# Reshaping a minibinder for a DUF4919 protein

The target, a DUF4919 domain-containing protein from Fulvivirga: MKKHLSLVLSVVLLVTSHHLHAQPKDGDIKSIREDLFYSEFDLDKCWEFHDSIEEMNSELPLIKAYLAVSEALIAKHSWNPVSKYSYLRESESLLSEAVSEDDDNLEIRFLRLYIQRSIPSYMGMSKNIKEDKKVIMANLDQLNVKELGQDIVDYIVTYMSSSEVSTADEATLIKEKLSSSQ

The starting minibinder, 73 residues long: VSDRPPDDLTDFELAALLQAQPWTPDNDDPRDRAVFEAVLRRLPGVLPSRSRMSAAEDREEDRRFAEAARAAQ

Computed backbone of the complex, before any changes:
Amino acid sequence: MKKHLSLVLSVVLLVTSHHLHAQPKDGDIKSIREDLFYSEFDLDKCWEFHDSIEEMNSELPLIKAYLAVSEALIAKHSWNPVSKYSYLRESESLLSEAVSEDDDNLEIRFLRLYIQRSIPSYMGMSKNIKEDKKVIMANLDQLNVKELGQDIVDYIVTYMSSSEVSTADEATLIKEKLSSSQ
Amino acid sequence: VSDRPPDDLTDFELAALLQAQPWTPDNDDPRDRAVFEAVLRRLPGVLPSRSRMSAAEDREEDRRFAEAARAAQ
């Protein structure tokens, strides 16, 4: 109950602030993260999220990865099959580019793993799940509460620790990193 | 669930079926796969013009598509 109330309040504050920023900065990435992890998306909100990131005109690999997430969200919520396919392909291309530019970035790899695990296997767009899990597991020291915030670290840890993603031994290792990341 | 082959469905019927599919990693339902494959078979006749649409054009086309799909149900 308390977790749900906190998320709702954070989302409201973030939505009003996104249209005031002219240049990408550290504050912008915090807003992007909060938008993704706390919002309920419909197609209009997916486009708002996409447009706020695109307007930054950022060359940063992490920002490209979030733009790719926004494209995957648009695809999920689009009714037009051509749009669904086109945005999934663009998302895949942008994420591949972001990974190539910052290969060991846990956050980028998590975003790709999250998207690919949200796509039905018959679409042939889930090829990197095992690779991305390996890189995430090798870079757990990047789960930095100071940078990401406790809620986002908890979300990543919970997601990665699920039996659908990790073995029991791997889940134990991941949860130990949460304790050490205070 | 419709027993009609996906190739016999209208574009709007395919869109409604595709929208209703579970977006989970475990979805390997043969009917859902067949619907997706029917969509892919239609893409070569559409992709060159539609994939070059602006974001605004895509939003408007999706709105019209959703309205038509709901009306057909």

The site centers on a largely nonpolar stretch of the target that includes Trp79, Pro81, Val82 and Tyr85, which the binder approaches with three helices. On one side, binder helix 3 reaches target Trp47 and Asp51. On the other, the loop between helices 1 and 2 runs along the target from Arg117 to Tyr122. All structures and outcomes here come from a prediction model rather than measurement, and real binding may differ.

## The loop and the central patch

Binder Thr24 sits in the loop and grazes the target from Arg117 to Pro120. What does Thr24Ser do?

The mutation is predicted to be harmless but brings no gain, so it is not kept. Serine makes the same light contacts, suggesting that the threonine methyl group contributes little.

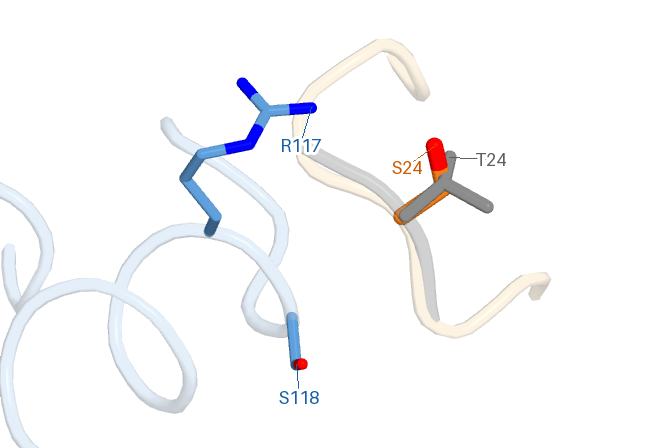
Thr24Ser beside target Arg117 and Ser118, with the old side chain gray, the new one orange and target residues blue. The close-ups each come from a single predicted structure, whose polar contacts are dashed; the text goes by what most predictions agree on, which may be fewer bonds.

Further along the loop, binder Asn27 brushes target Pro120 and Tyr122. How does Asn27Glu fare?

It scores below the starting design and is dropped. The model cannot place this variant reliably, so there are no contacts to explain the loss.

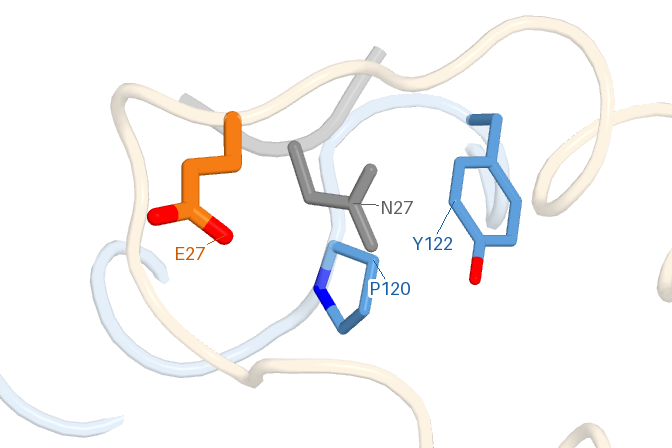
Asn27Glu near target Pro120 and Tyr122.

On binder helix 2, Leu43 rests against target Val82 and Tyr85. What follows from Leu43Phe?

Predicted binding is about the same, and leucine stays. The ring lies against target Pro81 and Val82, while binder Arg50 gains a salt bridge to target Glu54. One set of nonpolar contacts appears to substitute for another.

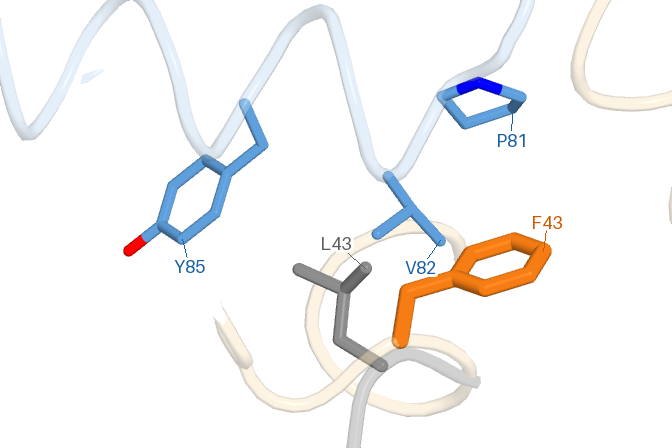
Leu43Phe with target Pro81, Val82 and Tyr85.

Binder Leu18, on helix 1, nestles against target Pro81 and Lys84. What is the effect of Leu18Asp?

Predicted affinity decreases sharply, and the mutation is discarded. No dependable pose emerges. Although aspartate could in principle pair with lysine, the likely need here is a nonpolar group covering the proline ring and the lysine's carbon chain.

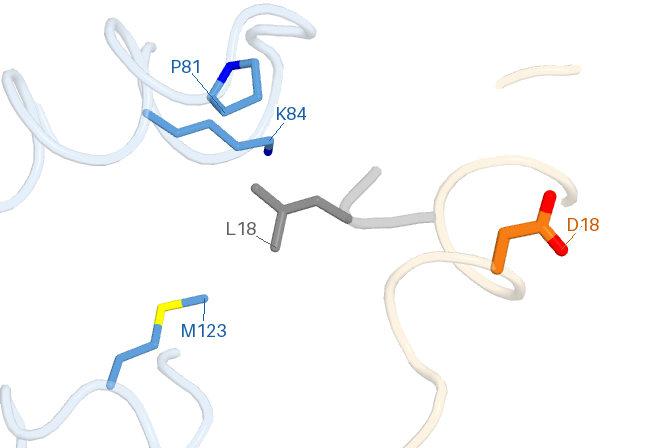
Leu18Asp, overlaid on the earlier design's pose, with target Pro81, Lys84 and Met123.

## Along binder helix 3

Binder Asp62 contacts target Leu43, Ser78 and Trp79, and hydrogen-bonds to the backbone of Trp79 and Asn80. How does Asp62Leu compare?

This mutation is predicted to be harmful and is set aside. The variant's placement is uncertain, but a leucine side chain cannot form hydrogen bonds, so it may leave polar target groups without a partner.

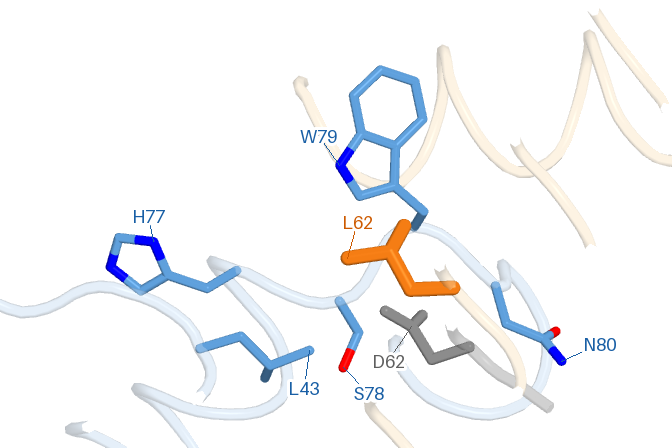
Asp62Leu, overlaid on the earlier design's pose, with target Leu43, Ser78, Trp79 and Asn80.

Earlier in the same helix, binder Ala55 lies against target Trp47. What happens with Ala55Arg?

The variant outperforms the start in silico and becomes the best design so far. Arginine keeps the Trp47 contact and adds a salt bridge to target Glu54. Elsewhere, binder Arg50 pairs with target Glu90, and binder Val46 loses contact with target Val82. A long, positively charged side chain probably suits this spot, where an aromatic ring borders acidic residues.

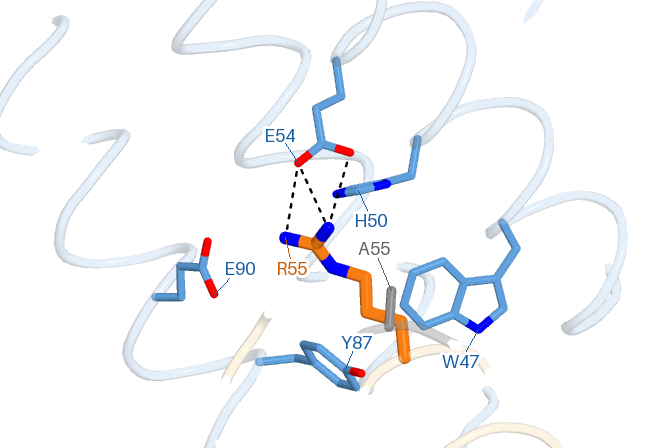
Ala55Arg among target Trp47, His50, Glu54, Tyr87 and Glu90.

## Beside target Arg117 and Tyr122

In the best design so far, binder Pro25 touches target Arg117 and Ile129, and its backbone hydrogen-bonds to target Ser121. What does Pro25Ala change?

Predicted binding is stronger, and the mutation is carried forward. Ala25 still contacts target Arg117 and now makes backbone-to-backbone hydrogen bonds with Arg117 and Ile119. Binder Asp26 also gains a salt bridge to Arg117. Replacing proline frees a backbone NH and relaxes the loop, which plausibly lets it fit the target better.

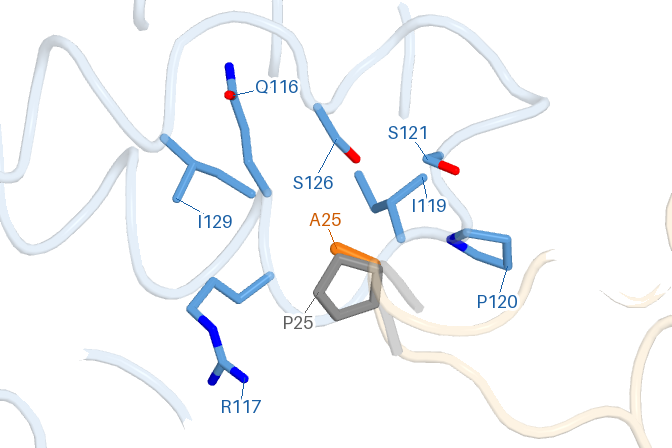
Pro25Ala with target residues including Arg117, Ile119, Ser121 and Ile129.

Binder Asp29, also in the loop, only skims target Tyr122. How does Asp29Tyr perform?

It scores about level with the best design so far and is not adopted. Other loop residues gain contacts with target Ser121 and Tyr122, but the new ring finds no lasting partner, which may be why little changes.

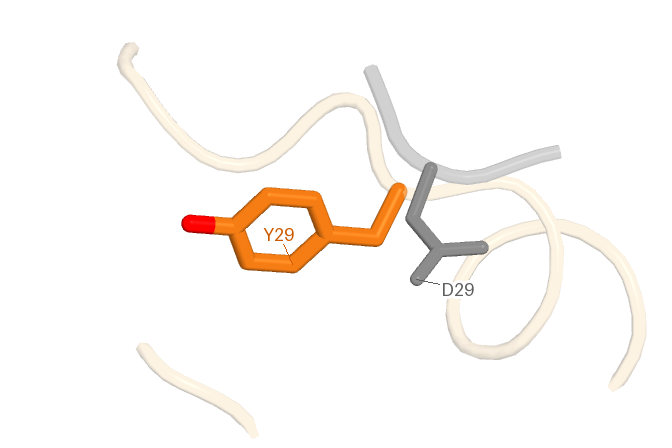
Asp29Tyr, with no target residue close enough to be drawn.

## The edges of the interface

On helix 3, binder Asp58 now makes only glancing contact with target Tyr87. What comes of reversing its charge with Asp58Arg?

Predicted affinity increases, making this the best design so far. Arg58 has no steady target contact, so direct interactions do not explain the gain. Elsewhere, binder Ala15, Val46 and Arg50 pick up contacts with target Trp79, Val82 and Ser83, respectively, while binder Asp26 loses its salt bridge and Asp62 loses some packing. The reversal may suit the acidic target surface near helix 3.

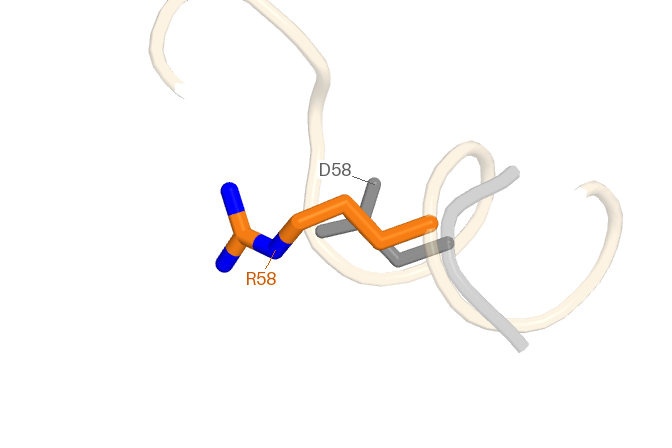
Asp58Arg, with the old binder overlaid on the new pose and no target residue close enough to be drawn.

Binder Leu47, on helix 2, just reaches target Val82 and Ser86. What is the result of Leu47Phe?

The variant underperforms in silico, so leucine remains. The ring settles against target Tyr85 and Ser86, and binder Arg58 pairs with target Glu90, but binder Asp62 loses its hydrogen bond to target Asn80. The added bulk may shift the binder at the expense of a more valuable interaction.

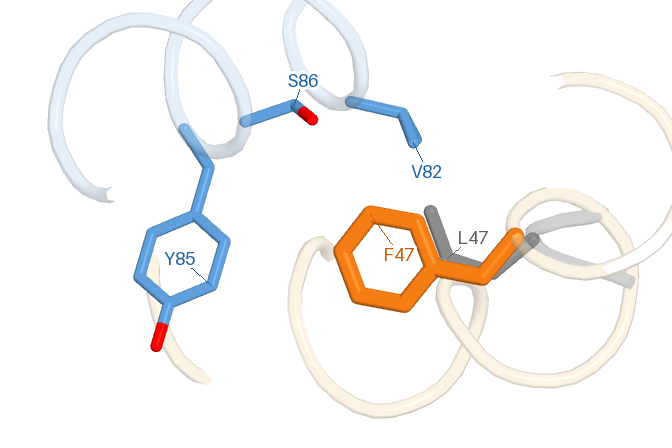
Leu47Phe with target Val82, Tyr85 and Ser86.

With alanine now beside it, binder Thr24 lightly touches the target from Arg117 to Ser121. How does Thr24Ser behave in this setting?

Predicted affinity is again essentially unchanged, and threonine stays. Serine grazes the same residues, and a few contacts shift elsewhere. The methyl group still seems unimportant.

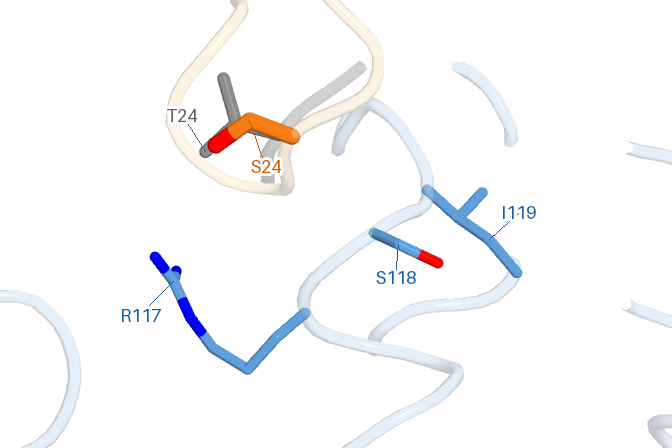
Thr24Ser beside target Arg117, Ser118 and Ile119.

## Around target Asn80 and Val82

Binder Phe65, on helix 3, lies across target Trp79, Asn80 and Pro81. What does Phe65His do?

Predicted binding is weaker, and the mutation is not kept. Histidine touches and hydrogen-bonds to Asn80 but gives up Trp79 and Pro81. Among other shifts, binder Asp62 loses its own bond to Asn80. The new polar contact probably cannot repay these losses.

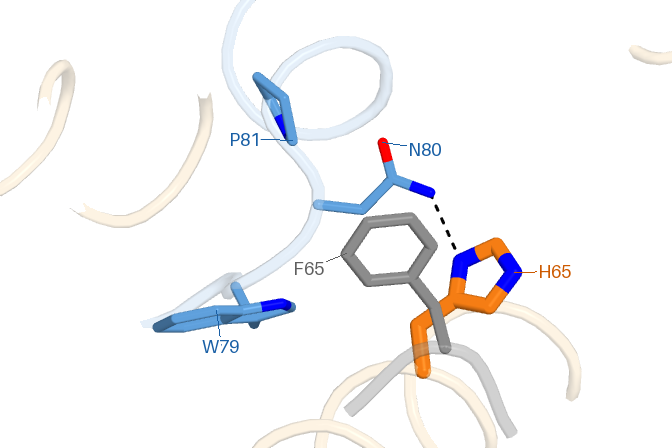
Phe65His against target Trp79, Asn80 and Pro81.

One helical turn away, binder Glu61 has no consistent contact with the target. How does Glu61Tyr fare?

It is predicted to be helpful and joins the best design so far. Tyr61 only brushes target Asn80. Binder Asp26 regains its salt bridge to target Arg117, binder Arg63 meets target Trp47, and target Trp79 gains binder Arg70 while losing Ala15. The benefit may come from these indirect changes or from removing a negative charge.

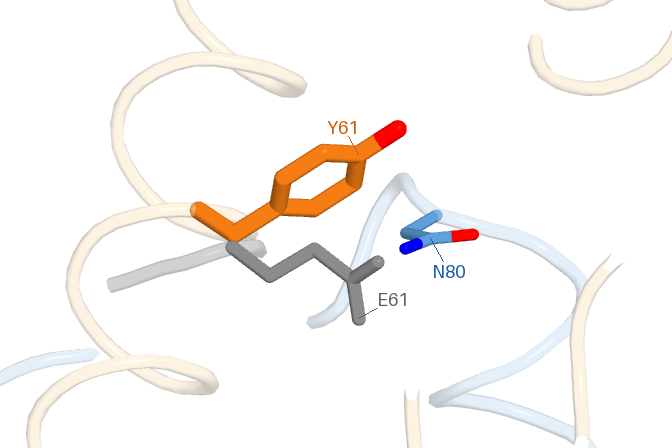
Glu61Tyr near target Asn80.

Binder Val46, on helix 2, leans on target Val82. What follows from Val46Glu?

The variant scores about the same, and valine is retained. Glutamate still contacts Val82, presumably through its carbon chain, and binder Leu47 now rests there too. The position seems to tolerate a charged tip.

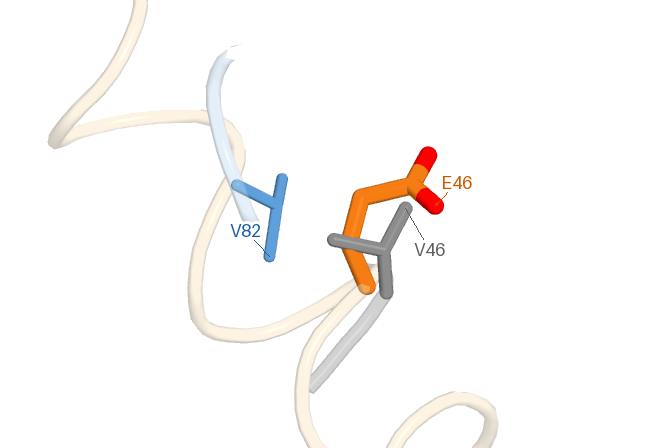
Val46Glu beside target Val82.

Binder Asp62 now hydrogen-bonds to target Asn80 and Ser83. What is the effect of Asp62Asn?

The variant scores far below the best design so far and is rejected. Asn62 makes neither bond, only grazing target Leu43, Trp79, Asn80 and Ser83, and binder Arg50 also loses its hold on Ser83. Since leucine and asparagine both fall short despite their similar size, this position likely depends on aspartate's charged pair of hydrogen-bond acceptors.

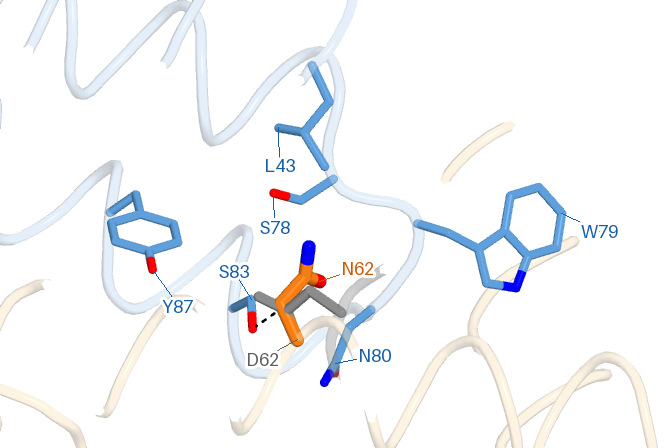
Asp62Asn among target Leu43, Ser78, Trp79, Asn80, Ser83 and Tyr87.

## The whole interface

The best design overall carries Pro25Ala, Ala55Arg, Asp58Arg and Glu61Tyr. It scores far above the start, and its interface is predicted with confidence.

Its sequence: VSDRPPDDLTDFELAALLQAQPWTADNDDPRDRAVFEAVLRRLPGVLPSRSRMSRAERREYDRRFAEAARAAQ

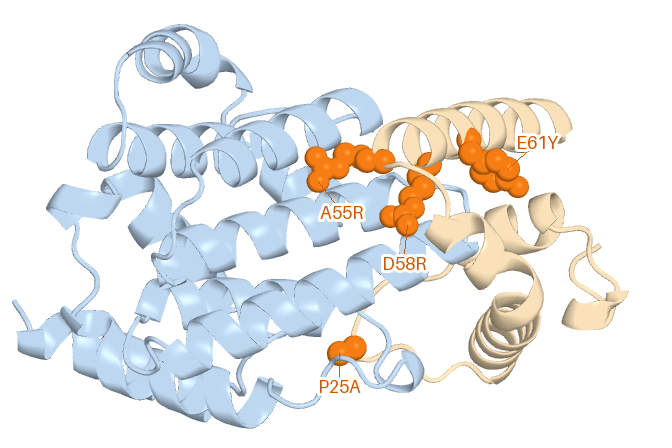
The final complex, with the target pale blue, the binder pale orange and side chains that differ from the start as orange spheres.

The predictions favor nonpolar cover over target Trp79 and Pro81, notably from binder Leu18 and Phe65, together with an aspartate at binder position 62 that bonds to target Asn80 and Ser83. Binder position 43 accepts leucine or phenylalanine. Binder Trp23, Phe36 and Leu40 extend the modelled nonpolar interface, though no variant tests them.

On the flanks, the predictions favor arginine at binder position 55, which ends up paired with target Asp51 and Glu54, and alanine over proline at 25, where the backbone bonds to target Arg117. They also prefer arginine at 58 and tyrosine at 61 to the original acids, despite little direct contact. The binder changes they disfavor are aspartate at 18, glutamate at 27, a bulky phenylalanine at 47, a polar histidine at 65 and loss of the carboxylate at 62.